# Designing a minibinder for a DeoR-type protein

The target is an HTH DeoR-type domain-containing protein from Eubacteriales. Its binding site spans helices, strands and loops, mixing hydrophobic patches with charged side chains.

Target sequence: MKGKQLTDRRNRILEMLAEQDELPVSYLISTLKVSDETIRKDLIEMERQGMIQRMHGRVQLIRKNDNQDEAIWQRASQNQEAKERIAAEVMRHIPDGDFSVGLDVGNTTWHVAKLLVKKLNITVVTNSLDIAQLYAQEKNSAIQFTGGALRIIDNGFYGYWTRENLKGVNMSVSVLGTSGIMECDGIGAVSFDDRDVKKLYAKNSRLVIAAFDSSKCTRGTMVDGVPWSDIDLVITDDGMPEEDRRRIEQQTKLIIV

Starting binder, 63 residues: MGFFRLIRWDLFQIGKDDFIFKLVFRNARGDDLIILAKRRRDRDGNLNNYSARPIFRPRRRRS

This is the structural model for those sequences.
């Protein structure tokens, strides 16, 4: 038996158990079409490694939901201090109360979510897997998730399903991120799908905030996203060049933090 | 189709620095969206999703 085939089979077992919570050993045998001896050896090793537990002919993955290790839950990012200052300023424009906030995909918007998740009576609308994972970690169910087609490079959901869900929603505030503003009359988007989602957040919100760290000032994107004239407030850090500040201030409000 | 509400989640450890983060969402119709996201510590020590698989389960028909 080849080591690659062992790894592939054990990965398949993990996926089946993650998907279905708990399975009989007999189901694994019949589905994977391997001998009882082969499955037994796999399960013994996986149990020794602390991945599964077995009882009375059934198998389940060991849950780690209560693990307090911050390293498991934390995501580090470049320019973290700037993004934290930007997120703090965004929060000054989101008053307490019963309303909804749209959060775009992005690391800066994720830092906004870190602060929002602690507030009561605010519902977040998002297409971001990272923000959904954060809400789960914080045990906060005040999230409305779009679903759609997953794009793993940015952990965002896009496509027809995502757009249809966003078309019918009214939000008090949306916070948009971007990968770049260079040579763009607004915030740029990495794809047409990304642009369409940003435009829907903007269209369906009473207040539209663009939040990004100043490193984005020297980065271009594949397509134009949302023009400055459709954005009510831009929040960024003090690294933004003066040329960009003047250009943006001609069309919308800019806050440097 | 409608928005999905988070109804439960699970974290499973599948290696020293390797995890499955399972999210279960449900919409108003009773359809489930299950997301199985695999996270691994990269060389810089950051935990990132390196794969994720959404599974859509429409509500069961009544018999």
């Amino acid at each position: 038996m080849k080591g690659k085939q062992l790894t592939d089979r054990r990965n398949r077992i993990l996926e089946m158990l993650a998907e279905q919570d708990e399975l009989p050993v007999s189901y694994l045998i019949s589905t994977l079409k391997v001998s009882d001896e082969t499955i037994r050896k796999d399960l013994i090793e996986m149990e020794r490694q602390g991945m599964i537990q077995r009882m009375h002919g059934r198998v389940q993955l060991i849950r780690k939901n209560d693990n307090q290790d911050e390293a498991i839950w934390q995501r580090a990012s470049q320019n973290q201090e700037a993004k934290e200052r930007i997120a703090a300023e965004v929060m000054r424009h989101i008053p307490d109360g019963d309303f909804s906030v749209g959060l775009d995909v992005g690391n800066t918007t994720w830092h906004v979510a870190k602060l929002l998740v602690k507030k009561l009576n605010i519902t977040v609308v998002t297409n971001s897997l990272d923000i959904a994972q954060l809400y789960a970690q914080e045990k906060n169910s005040a999230i409305q998730f779009t679903g759609g087609a997953l794009r793993i490079i940015d952990n965002g959901f896009y496509g027809y399903w995502t757009r249809e869900n966003l078309k019918g929603v009214n939000m008090s505030v949306s916070v948009l991120g971007t990968s770049g503003i260079m040579e763009c009359d607004g915030i740029g988007a990495v794809s047409f799908d990304d642009r369409d989602v940003k435009k829907l957040y903007a269209k369906n919100s009473r207040l539209v905030i663009a939040a990004f760290d100043s490193s984005k000032c020297t980065r271009g994107t594949m397509v134009d996203g949302v023009p400055w004239s459709d954005i009510d407030l831009v929040i960024t850090d003090d690294g933004m060049p003066e040329e960009d500040r003047r250009r943006i201030e001609q069309q919308t409000k800019l806050i440097i933090v | 189709m409608g928005f999905f509400r988070l109804i439960r989640w699970d974290l499973f450890q599948i290696g020293k620095d390797d995890f499955i983060f399972k999210l279960v969402f449900r919409n108003a119709r009773g359809d489930d969206l299950i997301i199985l996201a695999k996270r691994r510590r990269d060389r810089d020590g950051n935990l990132n999703n390196y794969s994720a698989r959404p599974i859509f389960r429409p509500r069961r028909r009544r018999s």

All structures and binding effects here are computed rather than measured, and may be mistaken.

## Step 1: p.Phe19Tyr

What does adding a hydroxyl to Phe19, in the binder's second strand, do?

Result: Predicted affinity is about the same. Either ring rests against target Ile72, and the starting design remains the running best.

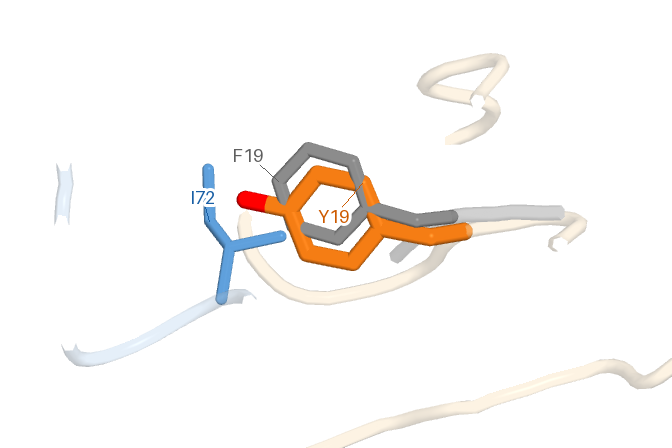
p.Phe19Tyr beside target Ile72, with the old side chain gray, the new one orange and target residues blue. In every panel, a dashed line is a polar contact in that particular model; the text goes by what most predictions agree on, which may be fewer bonds.

## Step 2: p.Arg8Asn and p.Arg53Asn

What if asparagines replace arginines in the binder's first and fourth strands?

Result: The calculation disfavors the pair. Salt bridges to target Asp21 and Glu19, respectively, disappear, probably because asparagine is short and uncharged.

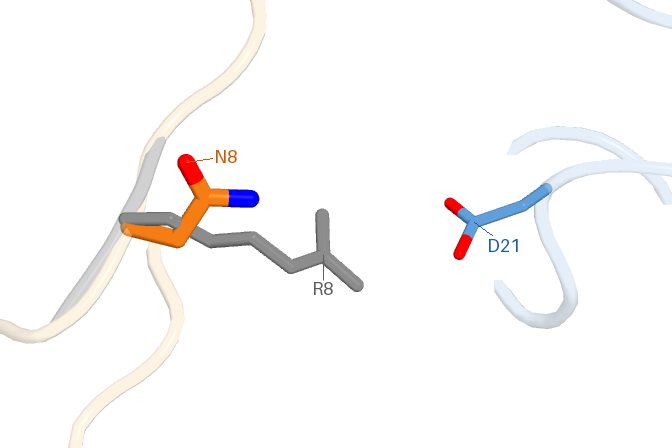
p.Arg8Asn beside target Asp21.

## Step 3: p.Gly2Ala and p.Asp10Glu

How does the binder respond to a methyl in its opening loop and a longer acid in its first strand?

Result: Predicted affinity is lower. Position 2 loses its backbone hydrogen bond to target Asn165. Position 10 loses its salt bridge to target Arg63 while staying near the like-charged Asp21. Either loss could matter.

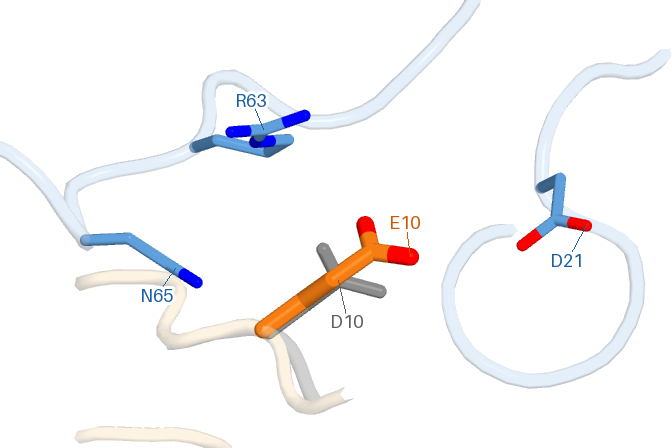
p.Asp10Glu among target Asp21, Arg63 and Asn65.

## Step 4: p.Gln13Pro and p.Phe21Leu

What happens with proline in the first strand and leucine in the second?

Result: The pair is predicted to destabilize the complex. Binder Gln13 originally touches target Lys64, and binder Phe21 meets target Trp73, Gln133 and Ala136. The variant cannot be placed reliably, so its contacts are unknown.

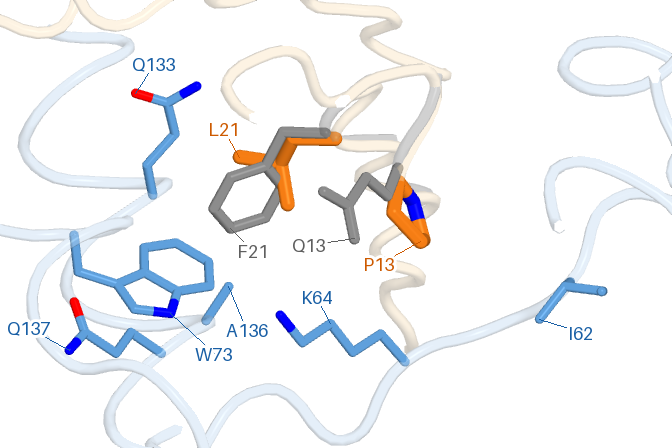
p.Phe21Leu and p.Gln13Pro with target Ile62, Lys64, Trp73, Gln133, Ala136 and Gln137.

## Step 5: p.Ala52Gly

Does removing a methyl from the fourth strand matter?

Result: The mutation is computed to be unfavorable. Alanine only grazes target Leu129, Leu150 and Ile152. Glycine may loosen the strand, but the variant's modelled position is too uncertain to tell.

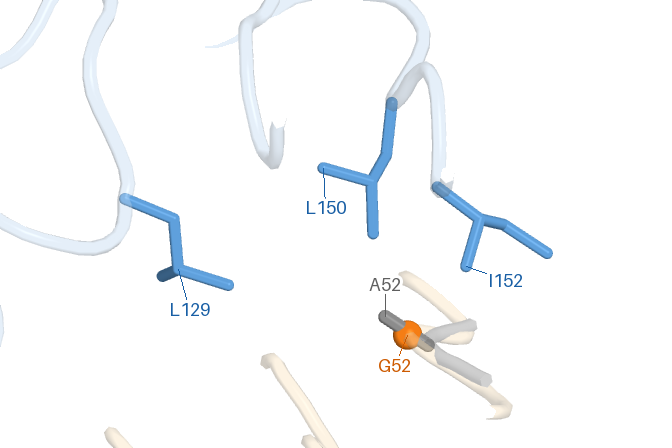
p.Ala52Gly near target Leu129, Leu150 and Ile152.

## Step 6: p.Ile14Leu

What comes of moving a side-chain branch in a binder loop?

Result: It is predicted to diminish binding. Both isomers touch target Leu14. Elsewhere, binder Ile35 loses target Phe145 while other packing appears, leaving no clear explanation.

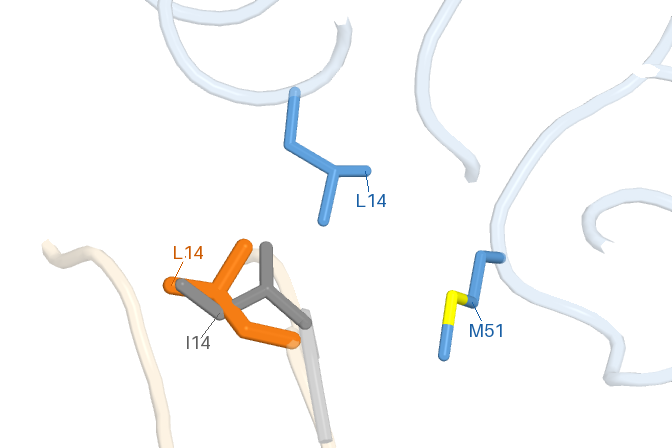
p.Ile14Leu beside target Leu14 and Met51.

## Step 7: p.Leu6Trp and p.Trp9Met

What if the first strand gains one tryptophan and gives up another?

Result: Predicted affinity is essentially unchanged. Binder Trp6 adds contact with target Lys139 and a hydrogen bond to the Asn140 backbone, while position 9 loses hydrogen bonds to target Asn65 and Ala136. These may cancel, and neither mutation is kept.

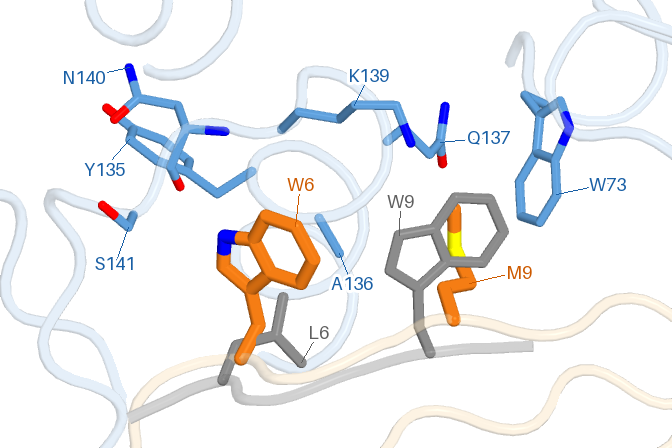
p.Trp9Met and p.Leu6Trp with target residues including Trp73, Ala136, Lys139 and Asn140.

## Step 8: p.Phe19Val and p.Leu36Phe

How does a smaller side chain in the second strand combine with a larger one in the third?

Result: The combination is disfavored by the calculation. Binder Val19 scarcely reaches target Ile72, while Phe36 keeps leucine's contacts with target Ala18 and Glu19. Reduced packing may contribute.

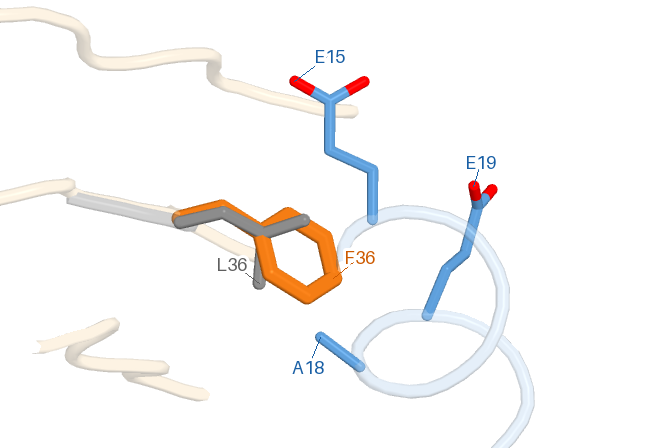
p.Leu36Phe beside target Glu15, Ala18 and Glu19.

## Step 9: p.Leu11Ile and p.Lys22Arg

What do conservative swaps in the first and second strands do?

Result: Together they lower predicted affinity. Binder Ile11 keeps its backbone hydrogen bonds but stops packing against target Lys64. Binder Arg22 retains the salt bridge to target Asp21 but approaches target Arg63, which may repel it.

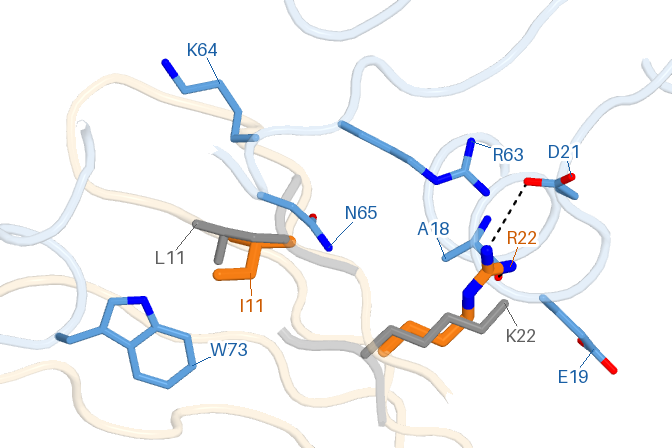
p.Leu11Ile and p.Lys22Arg with target residues including Asp21, Arg63 and Lys64.

## Step 10: p.Ile35Val and p.Asn48Thr

What about valine in the third strand and threonine in the fourth?

Result: The pair is predicted to boost binding, giving a new running best. Binder Val35 keeps target Leu129 but loses Phe145 and Phe157, and position 48 loses its hydrogen bond to target Arg75. Contacts do not explain the gain, though threonine's preference for strands might help.

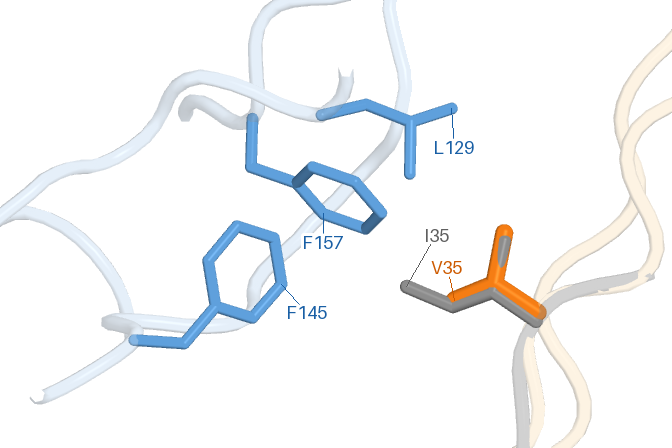
p.Ile35Val with target Leu129, Phe145 and Phe157.

## Step 11: p.Phe21Leu

How does leucine at binder position 21 fare without the accompanying proline?

Result: Predicted affinity is much lower. Leucine touches target Trp73 and Gln133 but misses Ala136, suggesting that the broad ring fills this patch better.

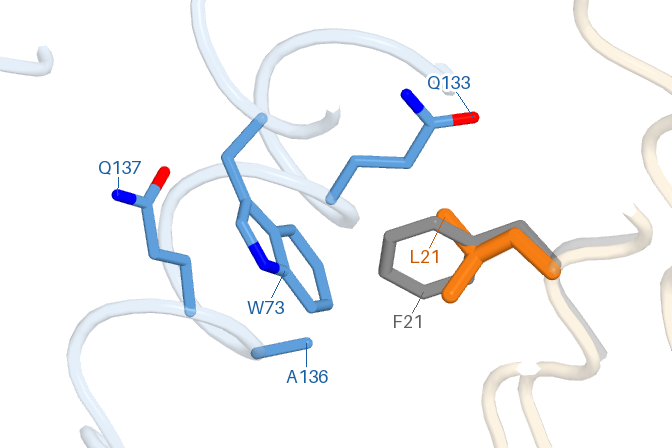
p.Phe21Leu with target Trp73, Gln133, Ala136 and Gln137.

## Step 12: p.Phe19Tyr and p.Arg39Gln

What if binder Tyr19 returns alongside a neutral residue in the third strand?

Result: The calculation favors the pair, and both join the running best. Tyr19 lacks steady contact with target Ile72 here. Binder Arg39 brushes target Ile72, Gln74 and Gln133, whereas glutamine brushes only Gln133. These contacts do not account for the gain. Tyrosine alone is neutral in step 1, hinting that removing the charge helps, although the background differs.

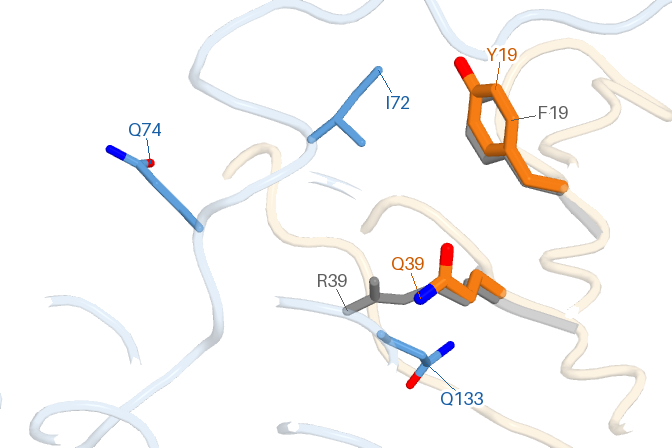
p.Arg39Gln and p.Phe19Tyr near target Ile72, Gln74 and Gln133.

## Step 13: p.Phe12Tyr and p.Thr48Asn

What follows from adding a first-strand hydroxyl and restoring binder Asn48?

Result: Predicted binding holds about level, so the running best stands. Binder Tyr12 keeps the contacts with target Ala18, Leu61, Ile62 and Arg63, and Asn48 touches target Arg75. Threonine may therefore be dispensable, unless the mutations offset each other.

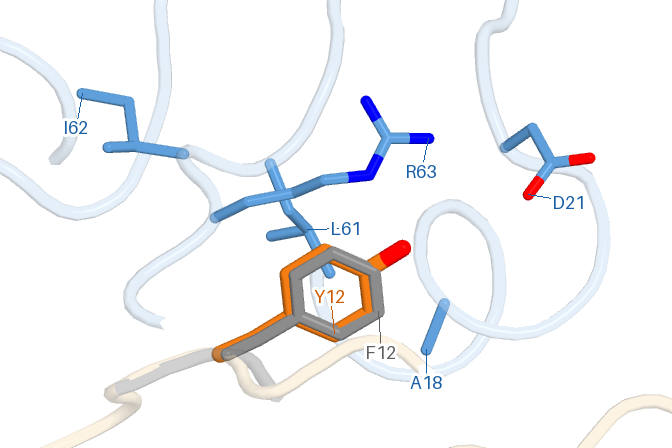
p.Phe12Tyr among target Ala18, Asp21, Leu61, Ile62 and Arg63.

## Step 14: p.Phe21Leu

How does this leucine fare with binder Tyr19 and Gln39 present?

Result: It is again predicted to destabilize the complex greatly. Leucine gains target Trp73 but loses Ala136 and Gln137, reinforcing the inference that the ring's fit against that helix matters.

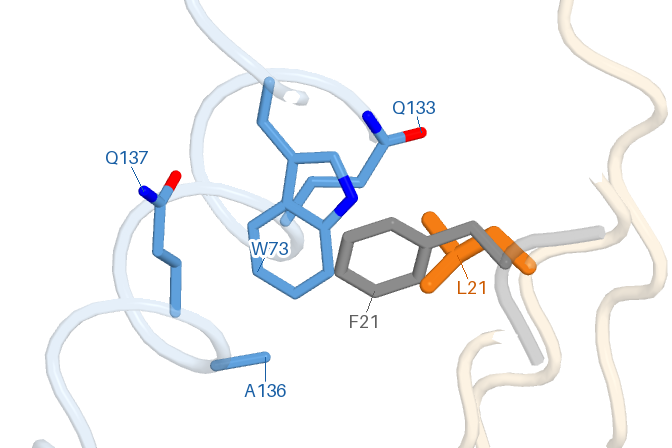
p.Phe21Leu amid target Trp73, Gln133, Ala136 and Gln137.

## Step 15: p.Phe3Leu

What does the same substitution do in the binder's opening loop?

Result: It is predicted to stabilize the complex and is kept. Leucine retains target Val125, Gln144, Thr146, Asn165 and Val169 while releasing Phe145 and Leu166. Binder Leu6 gains target Ile143, so the smaller residue may let this segment settle more comfortably.

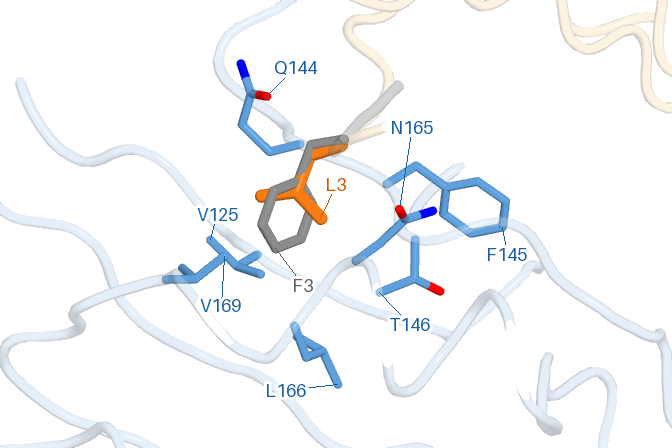
p.Phe3Leu among target Val125, Gln144, Phe145, Thr146, Asn165, Leu166 and Val169.

## What this target wants

The overall best carries p.Phe3Leu, p.Phe19Tyr, p.Ile35Val, p.Arg39Gln and p.Asn48Thr. The calculation strongly favors it over the start and models its interface confidently.

Final binder: MGLFRLIRWDLFQIGKDDYIFKLVFRNARGDDLIVLAKQRRDRDGNLTNYSARPIFRPRRRRS

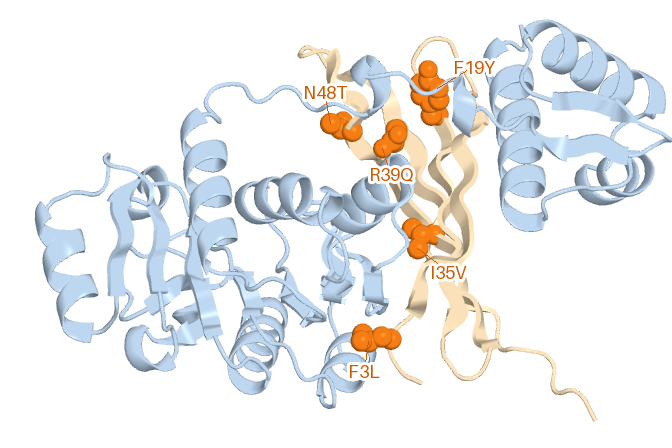
The final complex, with the target pale blue, the binder pale orange and mutated side chains as orange spheres.

The predictions favor a binder whose first strand pairs backbones with the target: binder Phe4 with target Phe145, and binder Leu11 with target Lys64. Binder Trp9 and Phe12 add packing, but the clearest preference is for phenylalanine at 21. Leucine suits position 3, isoleucine 14 and alanine 52. Val35 with Thr48, and Tyr19 with Gln39, are favored as pairs.

The favored designs also keep binder Arg8 and Lys22 against target Asp21, binder Arg53 against target Glu19, and binder Asp10 against target Arg63. The predictions argue most strongly against leucine at 21 and, more tentatively because those mutations come in pairs, against breaking these salt bridges, enlarging binder Gly2 or crowding target Arg63 with positive charge.